A site that mixes charged side chains with aromatic and aliphatic ones poses a double problem: a binder must cover the nonpolar surface without stranding a charge away from water. The target here, trigger factor from Rhodobacterales (possibly a single domain of it), presented such a site, largely on β-strands, to a 116-residue nanobody. All structures and effects described are model-based predictions, untested by experiment.

Target: MLEGAWTLTRTISHADGAEHRFDGTAVFRWDVSGLIQDEEGVLSATDGRPGLRATRRYLWREDRKTVDILFEDGRPFHSIPLGVDRPEAVHECPPDTYRVAYDFGDPAAWTARWHVSGPRKDYVMKSRYRRAPGASAAG

Starting nanobody: QVQLVESGGGLVQPGGRLRLSCAASGFKSDDLIIQWYRQSPGTERELVAAIGLSGGKPDYGDSVKGRFTISRDNAKTTVYLEMNSLKPEDTATYYCSAGSEGETYWGRGTQVTVSS

Predicted complex (target, then binder):
């Protein structure tokens, strides 16, 4: 169950050595069609420069034994199987390839690791979602 | 590394012109969409114009079609918003944003005031 608020930390490591950190929140909330994933936070370079506000929205739609993850405008992004602790998926956006590995083994702390590669892109993005204080009755 | 810097805002009379600039740097992708949004006190943020980082066909909000033009300087990764026939209703803070693959980054904004 992903519904609720999550503390989100993310590191982005580029092949050329550039690194960025994202610190913020994710909120998963139900609408009539499924879950809406909203992220907001600050993206910073690790060199101490001021950060930049960043936002993100994805839509999660269950379809029998899979979850389809869509961009905000409804275009397909990727799909993962329901009931799998460590699902993987690929999104092709030529000339780039986006590969993701999720780890849902801990319901209070889950991760996504992306490897994005293409002619002008080569980076690894690691996101950690931890259930926010007060987001659950157990606390 | 990643930066979005708006400039060119100011005070102008009705019917006047302004040119806004958004300098985008540090992005590792050529598939970015650069957008201008605006917001005045007591209103919701509204999309003004959008263009792809590599150019492409621009898109405009209905309230500015025919008056505003968005363009890109290939050499500097700078996006411009030419604002003509300005009206008091165009008074707002104008924000530059950059997005790719569901992720959006926001500039700090530049003020445009249309008043006599």

Numbering runs sequentially along each chain, not by an antibody scheme. Substituted residues are the binder's, and the partners they touched are the target's. Each mutant was compared with the parent sequence, the best design up to that point.

The first mutant had lysine in place of Thr104, a CDR3 residue hydrogen-bonded to Thr55, backbone to backbone. Its predicted affinity was far higher than that of the parent sequence. Lysine kept the backbone bond and added a salt bridge to Glu72, the probable source of the gain. It was carried forward.

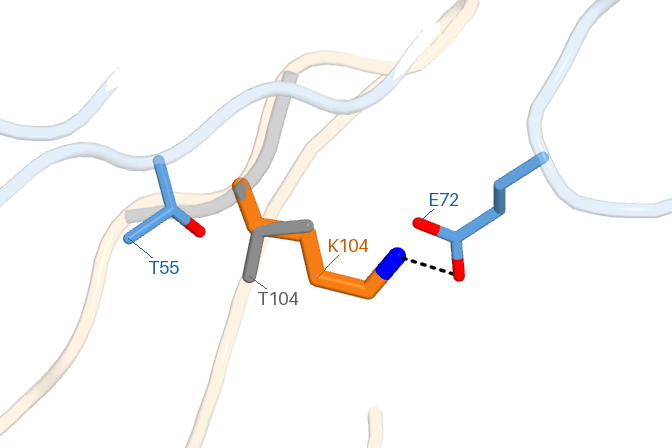
Lysine in place of Thr104 near target Thr55 and Glu72, with the old side chain gray, the new one orange and target residues blue. The close-ups each come from a single predicted structure, whose polar contacts are dashed; a bond that most other predictions lack is treated as absent in the text.

Leucine in place of that Lys104 was paired with valine in place of Tyr105, which lay against Leu43, Leu52 and Ala54. This mutant was predicted to bind far worse. No reliable pose emerged; losing a charge pair and a broad ring together may have undermined CDR3.

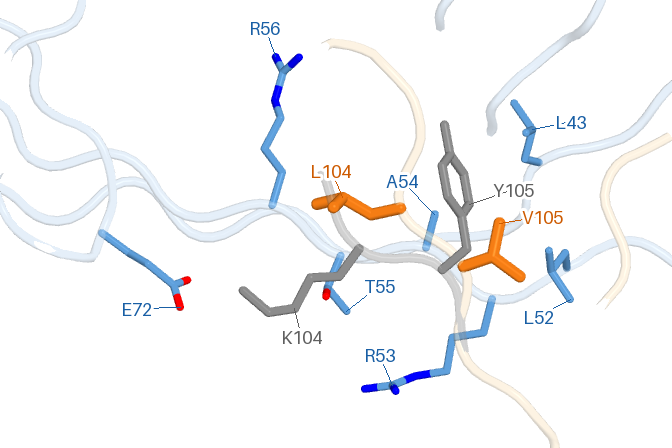
Leu104 and Val105, overlaid on the parent pose, near target Leu43, Leu52, Ala54, Thr55 and Glu72.

In CDR1, arginine replaced Lys28, which touched His14 and paired with Asp16, while valine replaced Asp30, the salt-bridge partner of Arg120. The computed outcome was strongly negative for binding, and the pose was uncertain. Arginine preserves charge whereas valine removes it, making valine the likelier, though unproven, cause.

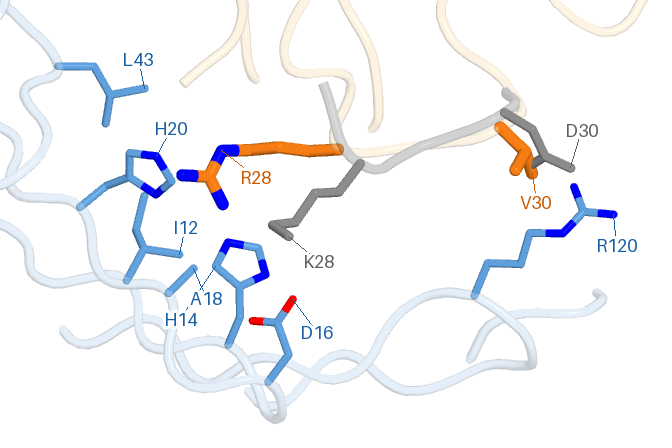
Arg28 and Val30, overlaid on the parent pose, near target His14, Asp16 and Arg120.

Ser100 in CDR3 only grazed Lys121. With leucine in its place, the binder was predicted to underperform the parent sequence. Leucine found no lasting partner, and the binder's Glu101 lost its contact with Phe71, suggesting a disturbed loop.

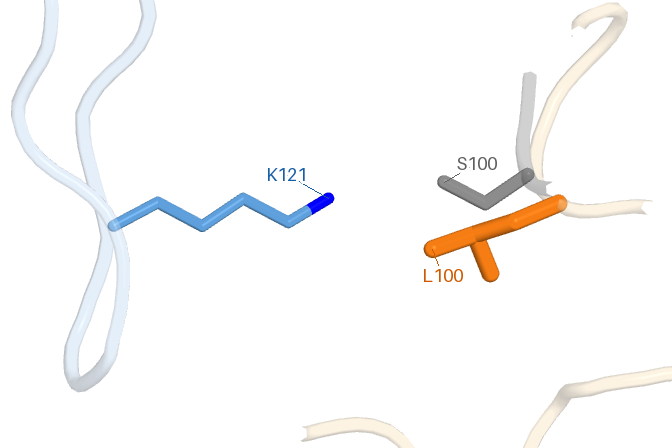
Leucine in place of Ser100, with target Lys121.

Tyrosine was tried in place of Phe27, a CDR1 residue without a steady target contact. In the model it performed worse than the parent sequence. Tyrosine gained no contact, the pose shifted, and the binder's Val2 left Leu52. The added hydroxyl may have upset packing within the nanobody.

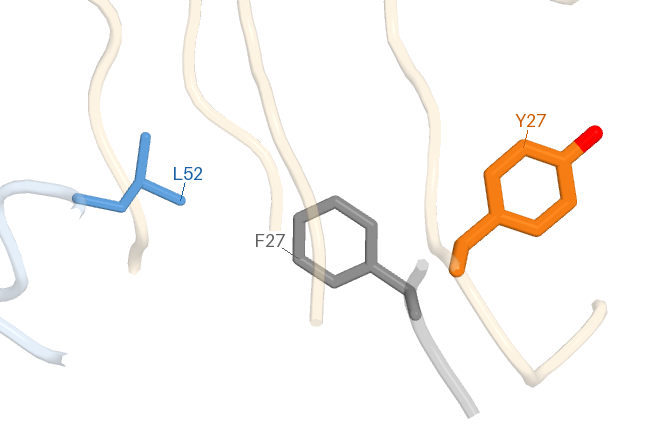
Tyrosine in place of Phe27, with target Leu52.

Tryptophan in place of Asp30 exchanged the partner of Arg120 for a large, neutral ring. Predicted affinity fell far below that of the parent sequence, and no dependable pose was found. Lost charge, added bulk or both could have been responsible.

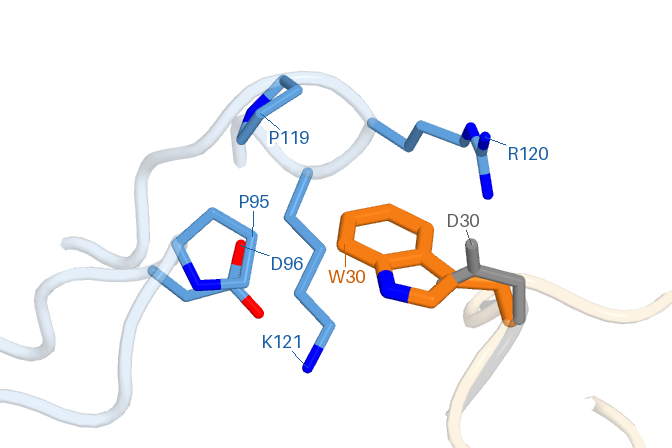
Trp30, overlaid on the parent pose, near target Arg120 and Lys121.

Another mutant combined aspartate in place of Gly102, which brushed Thr55 through Tyr58 and Phe71, with phenylalanine in place of Tyr105, the cover for Leu43, Leu52 and Ala54. It was expected to bind far worse, and its placement was unresolved. A carboxylate near aromatic rings may have been costly, but the missing hydroxyl could also have mattered.

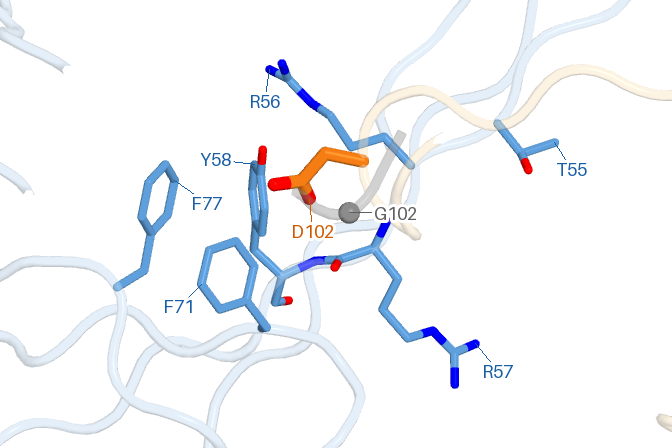
Asp102, overlaid on the parent pose, near target Thr55, Arg56, Tyr58 and Phe71.

Tryptophan in place of Asp31, a CDR1 residue paired with Lys121 but close to the like-charged Asp96, accompanied aspartate in place of Tyr105 on its nonpolar patch. The calculated effect on binding was strongly unfavorable, again without a trustworthy pose. Any relief of repulsion was presumably outweighed by the loss of a salt bridge and the ring.

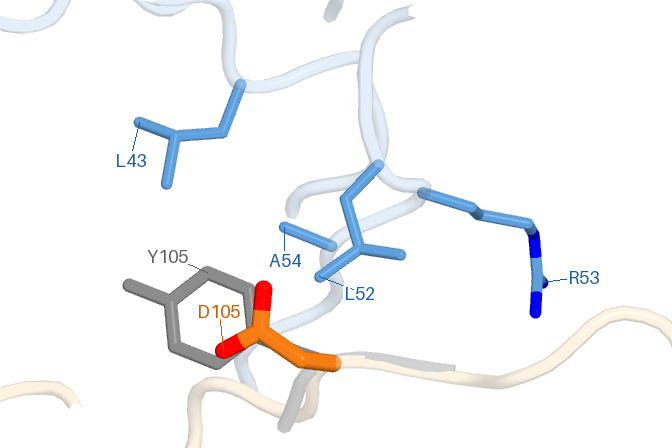
Asp105, overlaid on the parent pose, near target Leu43, Leu52 and Ala54.

Aspartate in place of Tyr105 was also combined with glutamine in place of Glu101, which touched Phe71 and Tyr98 and made a backbone hydrogen bond to Tyr58. The modelled binder fell short of the parent sequence. In a different pose, Gln101 lay against Phe77 and Tyr98, while Asp105 held no steady contact, as might be expected of a carboxylate offered leucines.

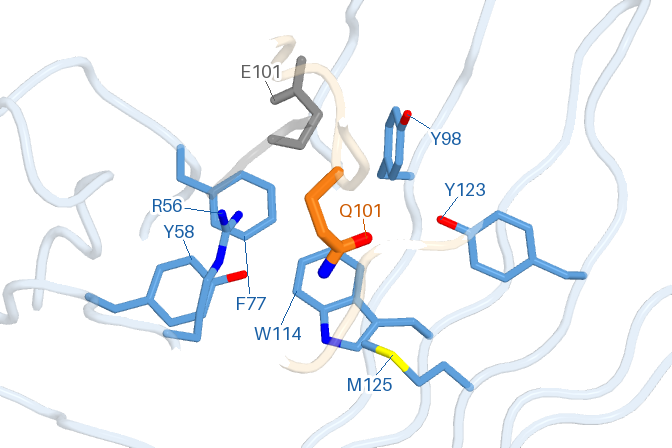
Glutamine in place of Glu101, with target Tyr58, Phe77 and Tyr98.

Arginine in place of Lys28, the partner of His14 and Asp16, returned alongside tyrosine in place of Gly99, a CDR3 residue with no steady contact. This mutant performed better in the prediction and became the parent sequence. Arginine kept both contacts, while tyrosine merely skimmed Arg75. The binder's Leu4 gained Leu52, and its Glu101 lost Phe71. Neither substitution could be credited alone, but arginine's compatibility strengthened the earlier suspicion of Val30.

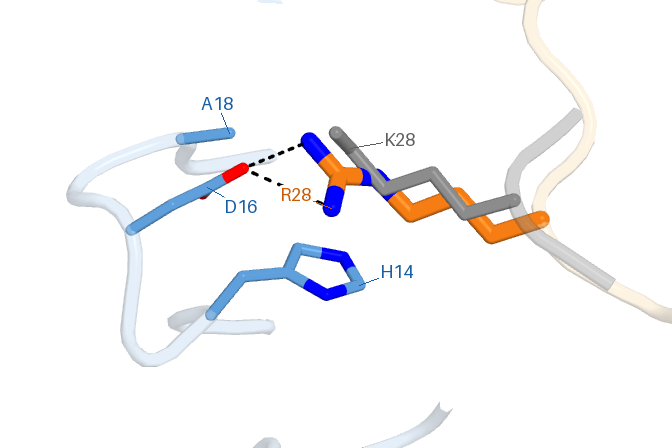
Arginine in place of Lys28, with target His14, Asp16 and Ala18.

Phenylalanine in place of Ser54, in CDR2 and without a steady partner, was joined by glutamine in place of Gly102, which lightly touched Thr55, Arg56, Arg57 and Phe71. Computed affinity was lower than that of the parent sequence. Phenylalanine found no partner, and glutamine only grazed Arg56 and Tyr58, so the added bulk apparently bought little in this pose.

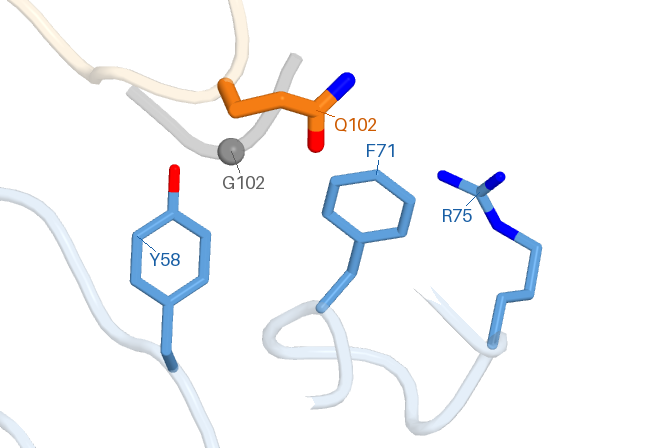
Glutamine in place of Gly102, with target Tyr58, Phe71 and Arg75.

Threonines then replaced both Asp30, which lay against Arg120 and paired with it, and Ile33, which had no steady contact. The mutant was predicted to bind worse. Neither threonine engaged the target, and the binder's Leu4 lost Leu52. As with valine and tryptophan, a neutral residue at position 30 probably could not make up for the charge.

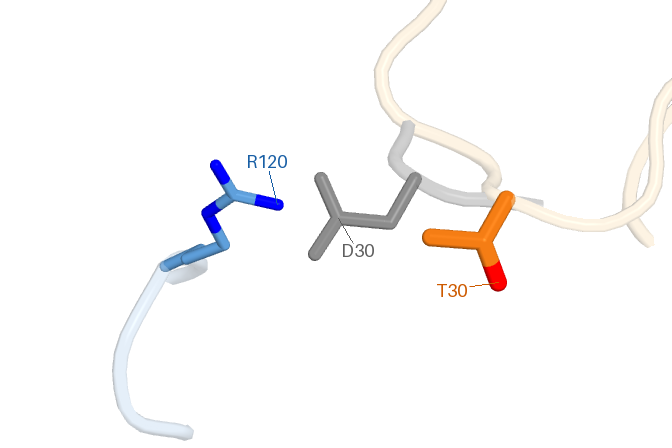
Threonine in place of Asp30, with target Arg120.

Aspartate in place of Ser29, at the fringe of Lys121, came with glycine in place of Tyr105, over Leu43, Leu52 and Ala54. The computed result was sharply negative for binding. Aspartate made no lasting contact, and glycine scarcely reached Leu52, Arg53 and Ala54. The binder's Glu101 gained a hydrogen bond to His14 and its Trp106 met Ala54, but these seemingly could not replace the ring.

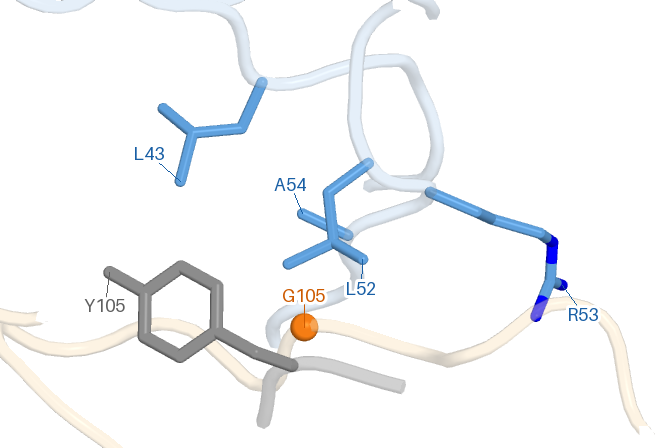
Glycine in place of Tyr105, with target Leu43, Leu52, Arg53 and Ala54.

Glutamate in place of the same Ser29 was combined with glutamine in place of Gly102, still in light contact with Thr55 through Arg57 and Phe71. With both, the binder was predicted to outbind the parent sequence, and both were kept. Glutamate, one carbon longer than aspartate, formed a salt bridge with Lys121. Glutamine now nestled against Tyr98, Trp114 and Met125 and hydrogen-bonded to Tyr123. Elsewhere, the binder's Gln1 bonded to Thr46, its Glu101 engaged Ile12 and His14, and its Glu103 lost packing against Arg56. Since glutamine had missed this aromatic cluster earlier, its fit probably depended on the accompanying substitution.

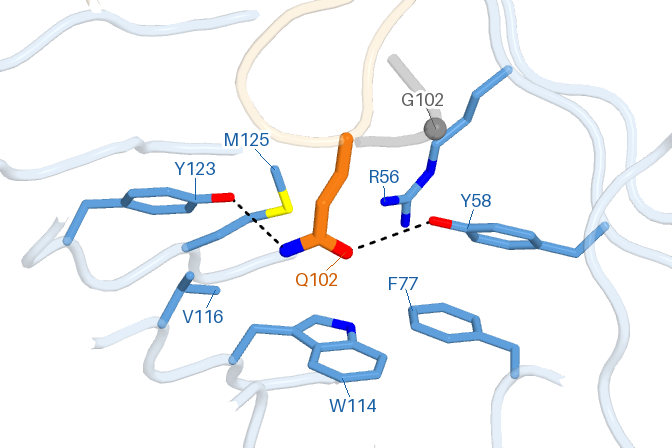
Glutamine in place of Gly102, with the old binder overlaid on the new pose, near target Trp114, Tyr123 and Met125.

Phenylalanine in place of the unengaged Ser54 was next paired with valine in place of CDR3's Glu103, which touched Ala54 and formed a salt bridge with Arg10. Modelled performance was on par with the parent sequence, which was retained. Phenylalanine again found no partner, while valine rested against Ala54 and Arg56. The binder's Glu29 gained packing against Lys121, and its Glu101 lost Tyr123. New packing may have offset the lost charge pair.

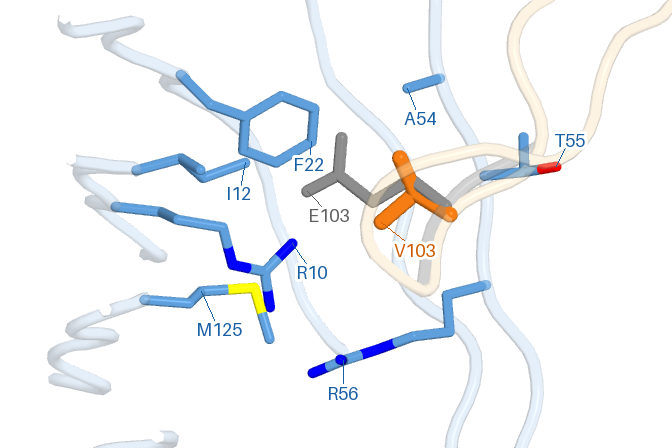
Valine in place of Glu103, with target Arg10, Ala54 and Arg56.

Leucine was placed at Phe27, which by now brushed Leu52. Predicted affinity was far lower than that of the parent sequence. Leucine made no steady contact, and the binder's Gln1 lost its bond to Thr46. Such small contact changes hardly explained the drop; taken with the tyrosine result, it suggested that phenylalanine supported the shape of CDR1.

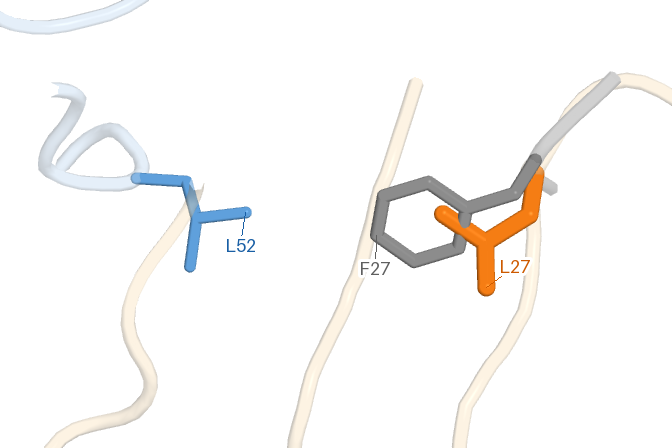
Leucine in place of Phe27, with target Leu52.

In CDR2, glutamate replaced Gly55 and threonine replaced Pro58, neither of which had a steady contact. The mutant was expected to bind worse and was not kept. Neither new residue engaged the target. The binder's Glu29 and Asp31 gained contacts with Lys121, but Asp31 also neared Asp96, and the Gln1–Thr46, Glu101–Ile12 and Gln102–Tyr123 contacts (binder first) vanished. Altered backbone preferences may have acted from a distance.

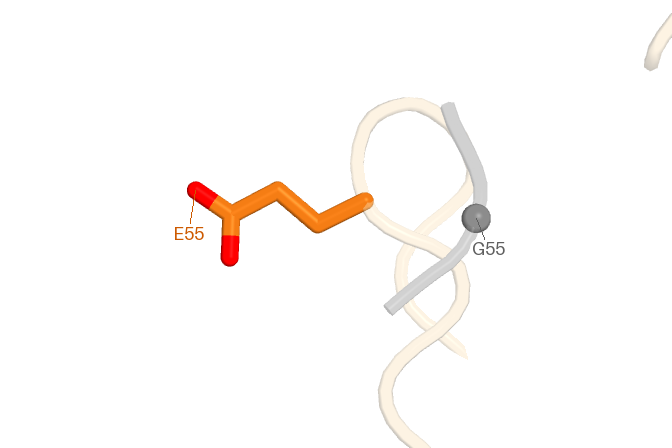
Glutamate in place of Gly55, with the old binder overlaid on the new pose and no target residue near enough to draw.

The best design carried Arg28, Glu29, Tyr99, Gln102 and Lys104. It had a confidently modelled interface and was predicted to bind far better than the starting nanobody.

Final nanobody: QVQLVESGGGLVQPGGRLRLSCAASGFREDDLIIQWYRQSPGTERELVAAIGLSGGKPDYGDSVKGRFTISRDNAKTTVYLEMNSLKPEDTATYYCSAYSEQEKYWGRGTQVTVSS

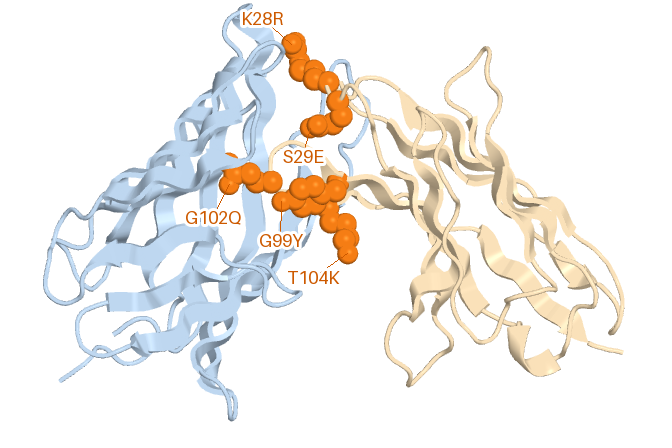
The final complex, with the target pale blue, the binder pale orange and side chains that differ from the start as orange spheres.

The predictions favored a binder whose Lys104 and framework Trp106 paired backbones with target Thr55 and Arg53, with Tyr105 covering target Leu43, Leu52 and Ala54, and Val2 and Leu4 also meeting Leu52. Around this core they favored complementary charges: lysine at 104 for target Glu72, the clearest single gain; a basic residue at 28 for Asp16; aspartate at 30 for Arg120; and glutamate at 29 for Lys121. That glutamate was favored together with glutamine at 102, whose neutral amide suited the target's aromatic cluster. Position 103 appeared to accept either glutamate or valine. The predictions argued against neutralizing Asp30, replacing Phe27, putting leucine at 100 or disturbing the CDR2 glycine and proline together. Every mutant lacking Tyr105 also fared worse, although each carried a second substitution.